# Designing a minibinder for a DUF4440 domain protein

The target is a DUF4440 domain-containing protein from Methylophilaceae.

Target sequence: MTNSDFNAVATQLNQAWDAAFNVKDHAQVVSFYDDEATVLPAGAGQVNGKDALLTFWQGAIASGIVDHKLELIHAEADGNLAFQRGHWSAAVVNAEGQRQSFSGNVHLLYRKQADGNWKLLSHIWN

Starting binder: DEEEREFLREKLREAEEDIERLRRMLERDDEGSEEFKELFLYYIREFLLQIVASELREFRRRRRQ

The two are predicted to dock like this:
């Protein structure tokens, strides 16, 4: 797969991940991860494997984070491996309706599955 | 000072362990060029070092009260 082909795939993967998170479907969010995936959240320890990922993303949704958005900056692909560097943003709305925004940088590593779908092996943000 | 050096040493060790785990994951998959794998590890290393630097600044800030 060429880099330009993967830019479109990464954009679609970002949109699918965002959609799942934003409808509060933590099981669907975790479905985007490889069984061996590792998540390194800002300011927290590693999250390894799908059972831990289910708990982690359920907690993130329960904390009230909304309007999550992943934006692609740069992607590379070579065979069945690919990565992107991107920017994430999200918000929390307080009881008075005021929006507080958060953002940072993110790195995502993908592995292509036998069915042709790409799954996350590594997800790191700050 | 000694507490600061200890904090930095521990955080750098943790970062190196993360890098090595990712390297082993990439090496298990015999696909992807060595150039691709090194580019990914380069970006991840730079990103993790930026996180360590940020954690060190926060460590210093808390100790100043």
């Amino acid at each position: 797969m060429t880099n330009s082909d993967f830019n479109a795939v990464a954009t679609q993967l970002n949109q699918a991940w965002d959609a799942a998170f934003n409808v509060k479907d933590h099981a669907q969010v975790v479905s985007f991860y490889d069984d061996e995936a590792t998540v390194l959240p800002a300011g927290a320890g590693q999250v390894n494997g799908k059972d831990a990922l289910l708990t982690f993303w359920q907690g993130a949704i329960a904390s009230g984070i909304v309007d999550h958005k992943l934006e692609l900056i740069h992607a590379e692909a070579d065979g069945n491996l690919a990565f992107q560097r991107g920017h994430w943003s999200a918000a929390v709305v307080n009881a008075e309706g005021q929006r507080q925004s958060f953002s940072g940088n993110v790195h995502l590593l993908y592995r292509k599955q036998a069915d042709g779908n790409w799954k996350l092996l590594s997800h790191i943000w700050n | 000072d000694e507490e600061e050096r200890e904090f930095l040493r521990e955080k750098l060790r943790e970062a190196e362990e993360d890098i090595e785990r990712l390297r082993r994951m990439l090496e298990r998959d015999d696909e992807g060029s060595e150039e691709f794998k090194e580019l990914f590890l380069y970006y991840i290393r730079e990103f993790l070092l930026q996180i360590v630097a940020s954690e060190l600044r926060e460590f210093r800030r808390r100790r100043r009260q």

All structures and binding outcomes here are computed predictions, untested by experiment.

Mutant 1. Q: The parent, meaning the best design so far, is initially the starting binder. Its Ile44, in helix 2, rests against target His107 and Ile124. If Ile44Met were made, would predicted binding suffer? A: No, it would hold steady. Methionine reaches the same two residues, so either hydrophobic side chain seems to serve. The parent stays.

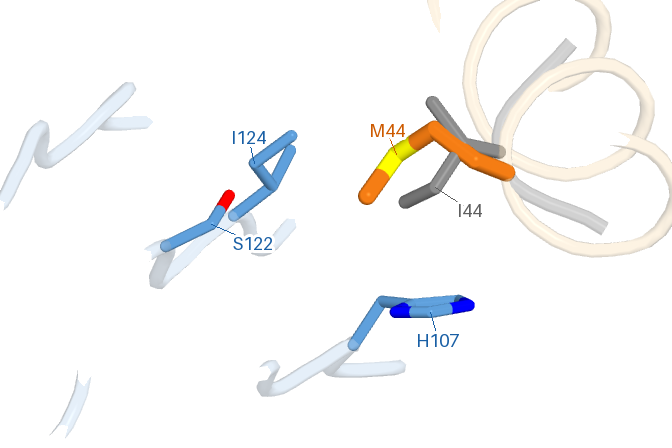
Ile44Met beside target His107, Ser122 and Ile124, with the old side chain gray, the new one orange and target residues blue. Each close-up shows one of several predicted models, with close polar atoms joined by dashes; some don't hold up in repeat predictions, and the text doesn't count them.

Mutant 2. Q: Binder Phe36, in helix 2, lies against target Glu76, Ala77, Asp78, Leu81, Ala82 and Phe83. Is this binder improved by Phe36Met? A: It appears not; predicted binding worsens. The mutant cannot be placed reliably on the target. A slim, flexible chain probably cannot replace a flat ring across so broad a patch.

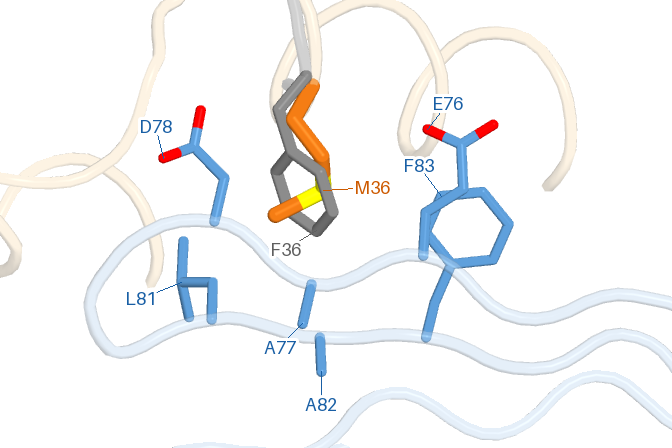
Phe36Met with target Glu76, Ala77, Asp78, Leu81, Ala82 and Phe83.

Mutant 3. Q: Binder Tyr43, in helix 2, leans on target Phe83 and Arg85. Relative to the parent, would Tyr43Gln be expected to raise or lower binding? A: Neither; it would likely leave binding unchanged. Glutamine keeps Phe83 and trades Arg85 for a hydrogen bond to target His107, while binder Glu31 leaves target Asn80. Gains and losses may cancel, and Tyr43 stays.

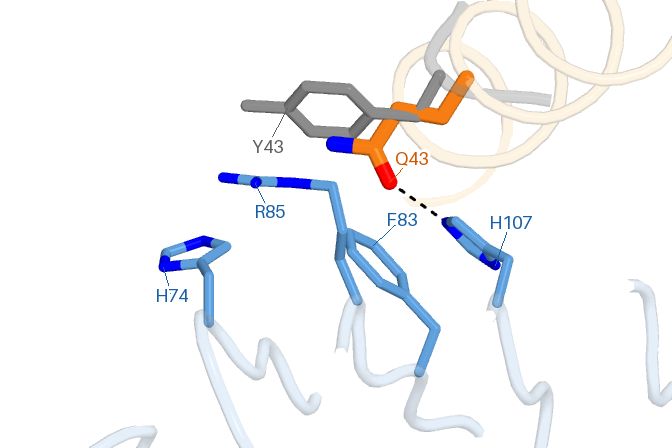
Tyr43Gln with target His74, Phe83, Arg85 and His107.

Mutant 4. Q: Binder Asp29, in the loop between the helices, touches target Leu81. In helix 2, Phe36 covers its broad patch, Phe40 meets target Phe83 and Leu109, and Phe47 meets target Asn105, His107 and Ile124 through Asn126. If Asp29Asn/Phe36Arg/Phe40Glu/Phe47Glu were made, would predicted binding suffer? A: Yes, it would, and no dependable binding position emerges. Replacing three rings with charged groups plausibly strips away much of the hydrophobic contact, though no single swap can be blamed.

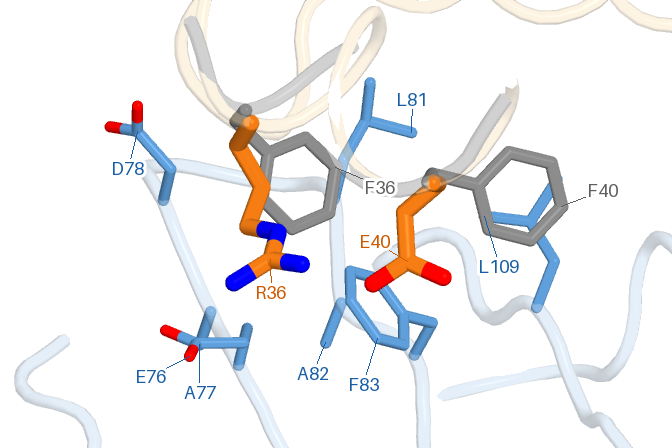
Phe36Arg and Phe40Glu, laid onto the parent's pose, with target Glu76, Asp78, Leu81, Phe83 and Leu109.

Mutant 5. Q: Binder Ser33, in the loop, hydrogen-bonds to target Asp78 through both backbone and side chain. Is this binder improved by Ser33Ala? A: It appears not; predicted binding stays about level. Alanine makes no lasting target contact, and the binder sits differently. That rearrangement makes the value of the lost bonds hard to judge. Ser33 is kept.

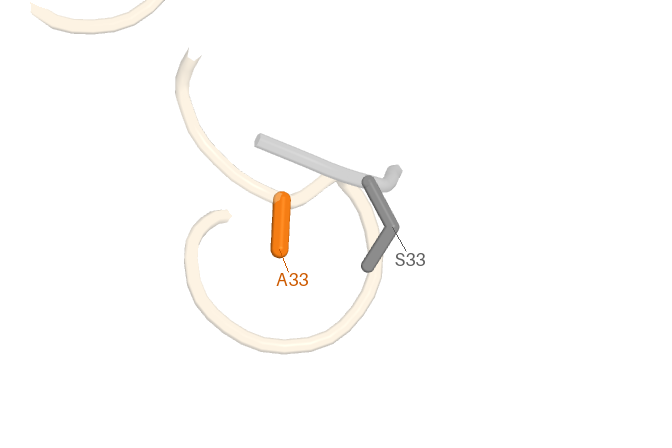
Ser33Ala, with the parent laid onto the mutant's pose and no target residue near enough to draw.

Mutant 6. Q: Binder Glu31, in the loop, touches target Asn80, while Phe36, Phe40 and Tyr43 surround target Phe83. Would Glu31Gln/Phe36Met/Phe40His/Tyr43Ala be expected to raise or lower binding relative to the parent? A: Lower it, most likely. The model finds no convincing complex. Phe36Met was unfavorable alone and may be explanation enough, although the smaller side chains at 40 and 43 could also leave Phe83 poorly covered.

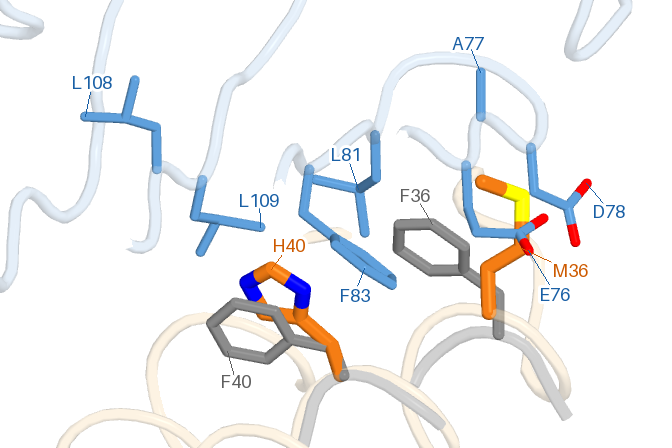
Phe36Met and Phe40His, laid onto the parent's pose, with target Glu76, Asp78, Leu81, Phe83 and Leu109.

Mutant 7. Q: In the binder's loop, Gly32 grazes target Asp78 and Ser33 bonds to it, while Phe36 and Phe40 share target Phe83. If Gly32Leu/Ser33Asp/Phe36Glu/Phe40Ile were made, would predicted binding suffer? A: Yes, binding is predicted to weaken, and the binder's placement becomes uncertain. Two rings disappear, and the new acids could be repelled by target Glu76 and Asp78. These effects cannot be separated here.

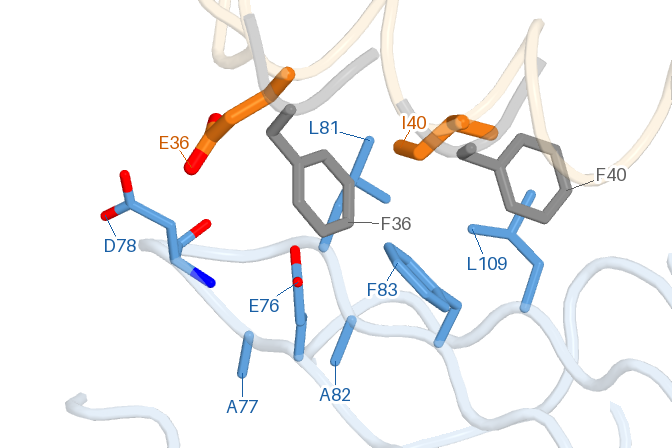
Phe36Glu and Phe40Ile with target Glu76, Asp78, Leu81, Phe83 and Leu109.

Mutant 8. Q: Binder Gly32 has no side chain and only brushes target Asp78. Is this binder improved by Gly32Ser? A: It appears so; predicted binding strengthens. Serine hydrogen-bonds to the backbone of Asp78 and nestles against target Leu81. A small polar group seems well suited to fastening the loop to exposed target backbone. This mutant becomes the parent.

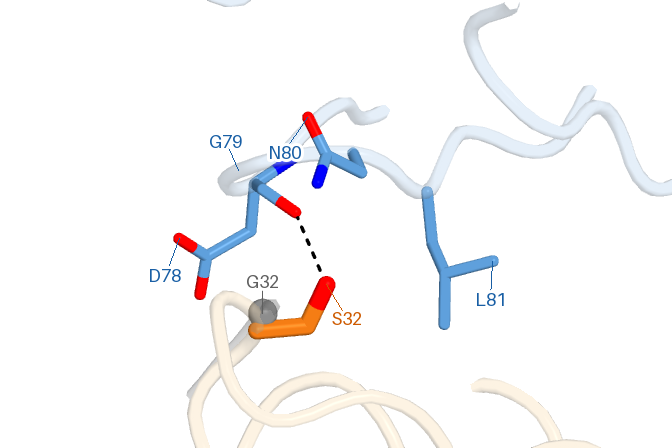
Gly32Ser with target Asp78, Gly79, Asn80 and Leu81.

Mutant 9. Q: Binder Phe40 sits against target Phe83 and Leu109. Relative to the parent, would Phe40Tyr be expected to raise or lower binding? A: Raise it, most likely, and by a large margin. Tyrosine touches the same two residues, so the contacts do not explain the gain. Its hydroxyl may suit the nearby target Ser122, but no hydrogen bond is established in this model. Tyr40 is carried forward in the new parent.

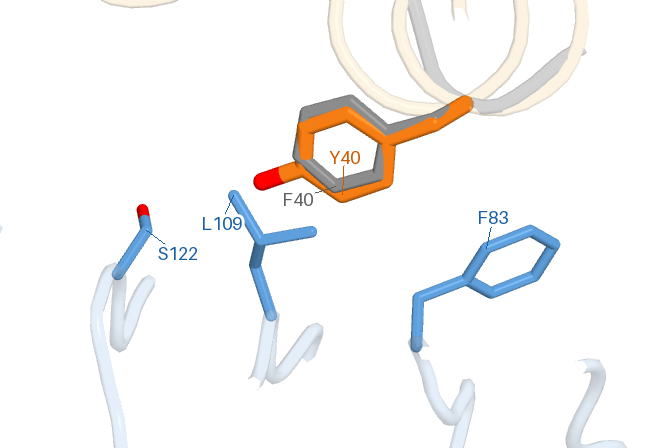
Phe40Tyr with target Phe83, Leu109 and Ser122.

Mutant 10. Q: In binder helix 1, Asp18 touches target Leu40 and hydrogen-bonds to target Gln46, which Arg21 now only skims. In helix 2, Tyr40 meets target Phe83 and Leu109, and Phe47 lies by target His107 and Trp125. If Asp18Val/Arg21Tyr/Tyr40Phe/Phe47His were made, would predicted binding suffer? A: Yes, severely. The binder shifts, and its Leu26 leaves target Leu109. Val18 touches Gln46 without a hydrogen bond, Tyr21 bonds to the backbone of target Glu36, Phe40 keeps both contacts, and His47 touches only target Val106 and His107. Undoing the favorable Phe40Tyr is a likely contributor, though the other swaps may share the cost.

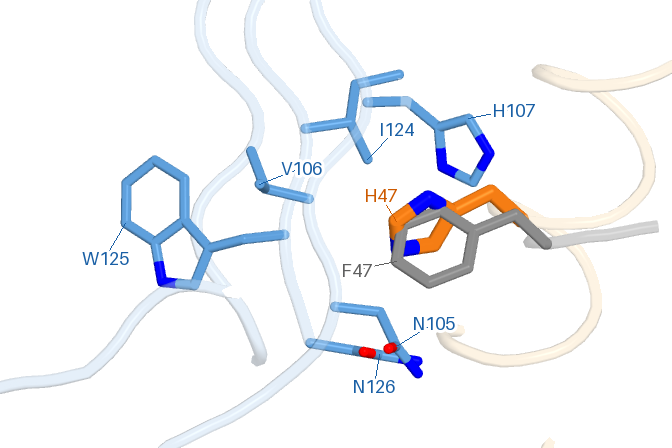
Phe47His with target Asn105, Val106, His107, Ile124, Trp125 and Asn126.

Mutant 11. Q: Binder Arg21 skims target Gln46, Ser32 bonds to the target backbone at Asp78 and Leu81, and Leu39 and Tyr40 both touch target Phe83. Is this binder improved by Arg21Ala/Ser32Leu/Leu39Lys/Tyr40Ser? A: It appears not; predicted binding worsens sharply. No trustworthy arrangement on the target remains. The mutant discards both earlier gains and puts a charge beside Phe83, any of which could contribute.

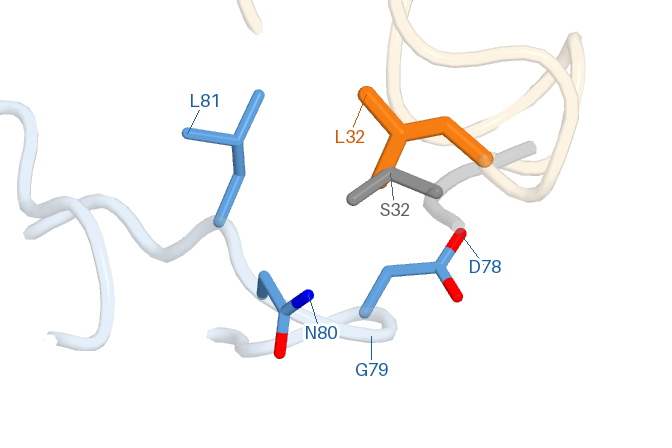
Ser32Leu with target Asp78, Gly79, Asn80 and Leu81.

Mutant 12. Q: Binder Arg21 and Glu55 lie just within reach of target Gln46 and Gly43, respectively. Binder Asp29 touches target Leu81, and Phe47 meets target Asn105, His107 and Ile124 through Asn126. Would Arg21His/Asp29Glu/Phe47His/Glu55Gln be expected to raise or lower binding relative to the parent? A: Raise it, most likely. His21 hydrogen-bonds to target Thr38 and touches Gln46. The longer Glu29 keeps Leu81, bonds to target Asn80 and forms a salt bridge with target Arg111. His47 bonds to His107 and Asn126, while Gln55 remains marginal. Elsewhere, binder Ser32 gains bonds to Asn80 and Tyr40 gains one to target Ser122, though Leu26 leaves target Leu109. The richer polar network probably helps, but no swap earns the credit alone, and His47 also appeared in the unfavorable mutant 10. All four enter the new parent.

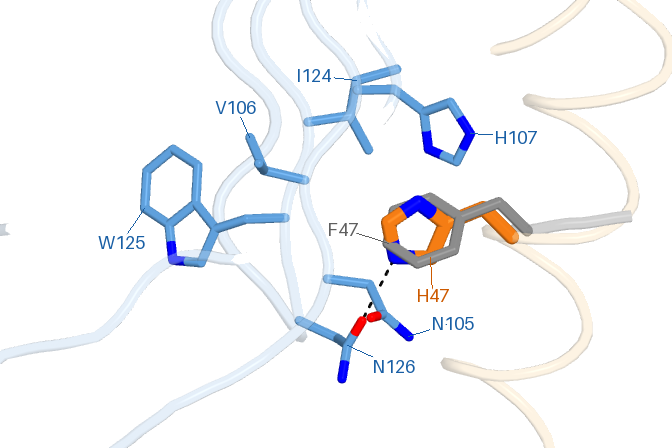
Phe47His with target Asn105, Val106, His107, Ile124, Trp125 and Asn126.

Mutant 13. Q: Binder Asp18 rests on target Leu40 and hydrogen-bonds to target Gln46. If Asp18Gly were made, would predicted binding suffer? A: Yes, it would. Glycine scarcely reaches Gln46, and binder His21 loses its hold on that residue too. The aspartate probably secures this part of helix 1, and glycine may also loosen the helix itself.

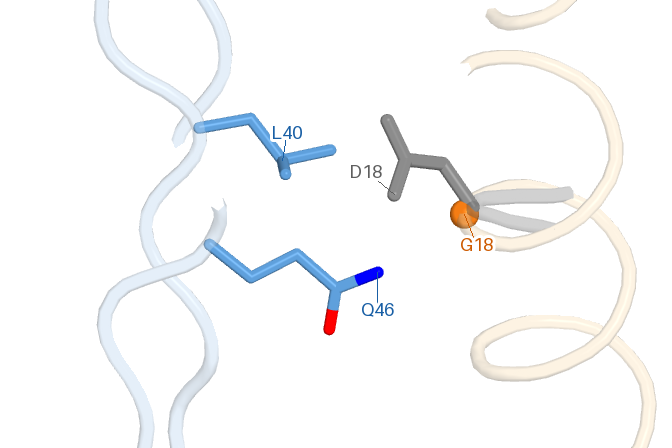
Asp18Gly with target Leu40 and Gln46.

Mutant 14. Q: Binder Glu31 lies against target Asn80. Is this binder improved by Glu31Asp? A: It appears not; the prediction hardly moves. Aspartate gains a hydrogen bond to Asn80, but binder Glu29 and Ser32 each lose one to it. The bonding seems merely redistributed, and added contacts from binder Met25, Leu26 and Glu29 bring no evident benefit. Glu31 stays.

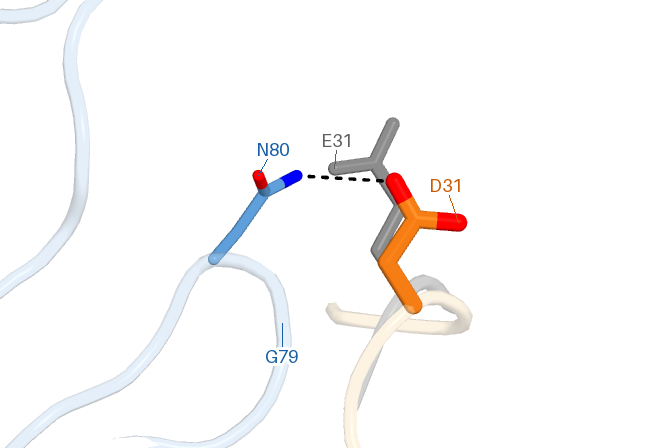
Glu31Asp with target Gly79 and Asn80.

Mutant 15. Q: Binder Glu27, in helix 1, has no persistent contact with the target. Relative to the parent, would Glu27Asp be expected to raise or lower binding? A: Neither; binding would likely be unchanged. Aspartate also stays clear of the target and preserves the charge, which probably explains the indifference. The parent is retained.

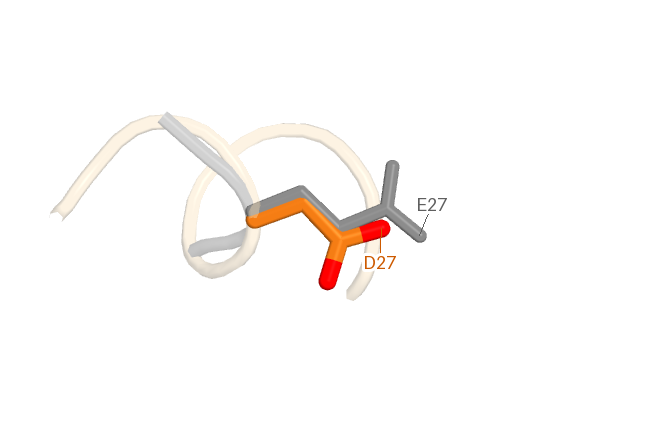
Glu27Asp, with no target residue near enough to draw.

Mutant 16. Q: Binder Leu26 brushes target Leu81 and Leu109, and Ser33 bonds to target Asp78. Binder Tyr40 touches target Phe83 and Leu109 and bonds to Ser122, while Tyr43 meets target Phe83 and Arg85. If Leu26Val/Ser33Tyr/Tyr40Val/Tyr43Glu were made, would predicted binding suffer? A: Yes, greatly. Val26 remains peripheral, Tyr33 keeps only the backbone bond to Asp78, and Val40 retains the hydrophobic contacts but loses the Ser122 bond. Binder Glu29 and Ser32 also each lose a bond to target Asn80. A new salt bridge from Glu43 to Arg85 and small gains elsewhere do not compensate. Losing Tyr40 is a plausible cause, though it is not isolated here.

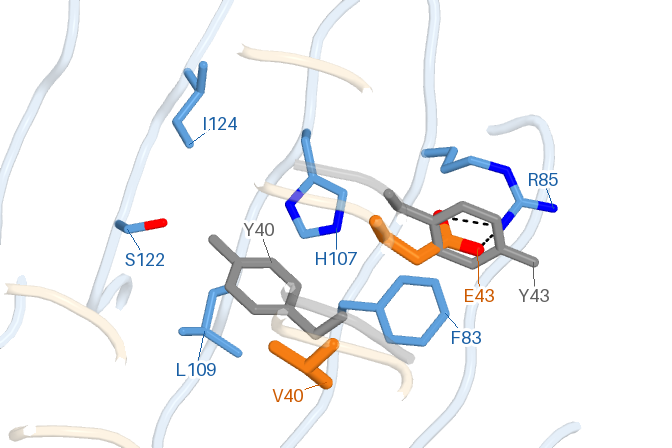
Tyr40Val and Tyr43Glu with target Phe83, Arg85, His107, Leu109, Ser122 and Ile124.

Mutant 17. Q: Binder Met25, in helix 1, presses against target Leu121. Is this binder improved by Met25Leu? A: It appears not; predicted binding is much the same. Leucine keeps that contact, and binder Leu26 regains target Leu109. The two similarly sized hydrophobic side chains seem interchangeable, and Met25 stays.

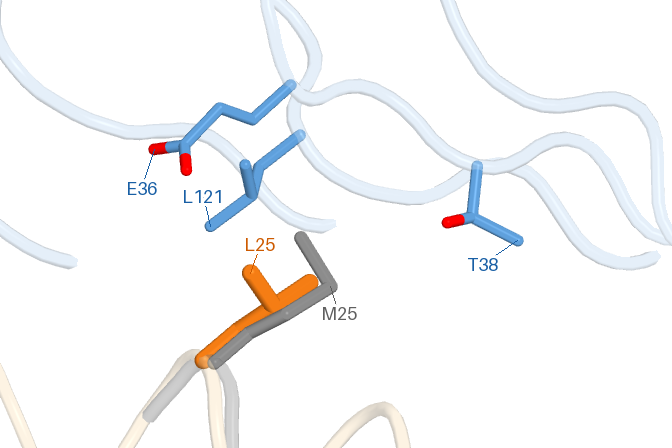
Met25Leu with target Glu36, Thr38 and Leu121.

The best design overall is mutant 12, which carries Arg21His/Asp29Glu/Gly32Ser/Phe40Tyr/Phe47His/Glu55Gln. It is predicted to bind far better than the starting binder, with a confidently modelled interface.

Final binder: DEEEREFLREKLREAEEDIEHLRRMLEREDESSEEFKELYLYYIREHLLQIVASQLREFRRRRRQ

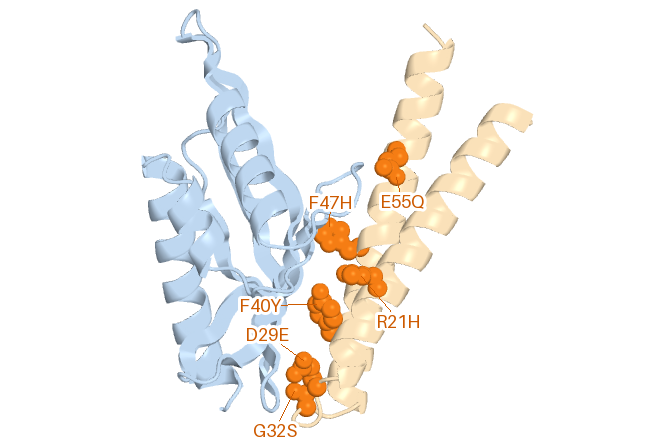
The final complex, with the target pale blue, the binder pale orange and side chains that differ from the start as orange spheres.

For this target, the predictions favor two aromatic residues on binder helix 2: Phe36 over the patch from target Glu76 to Phe83, and Tyr40 against target Phe83 and Leu109, its hydroxyl near Ser122. Around them they favor polar anchors, with binder Ser32 bonding to the target backbone around Asp78 to Leu81 and Asp18 reaching target Gln46. Binder His21, Glu29 and His47 add polar links to target Thr38, Arg111 and His107, respectively, but are supported only as a group with Gln55.

Binder positions 25 and 44 accept either hydrophobic side chain tried, 27 and 31 accept either acid, and 43 tolerates glutamine. The predictions argue against methionine at 36, glycine at 18 and combinations that replace Phe36 or Tyr40, even when these offer a new salt bridge elsewhere.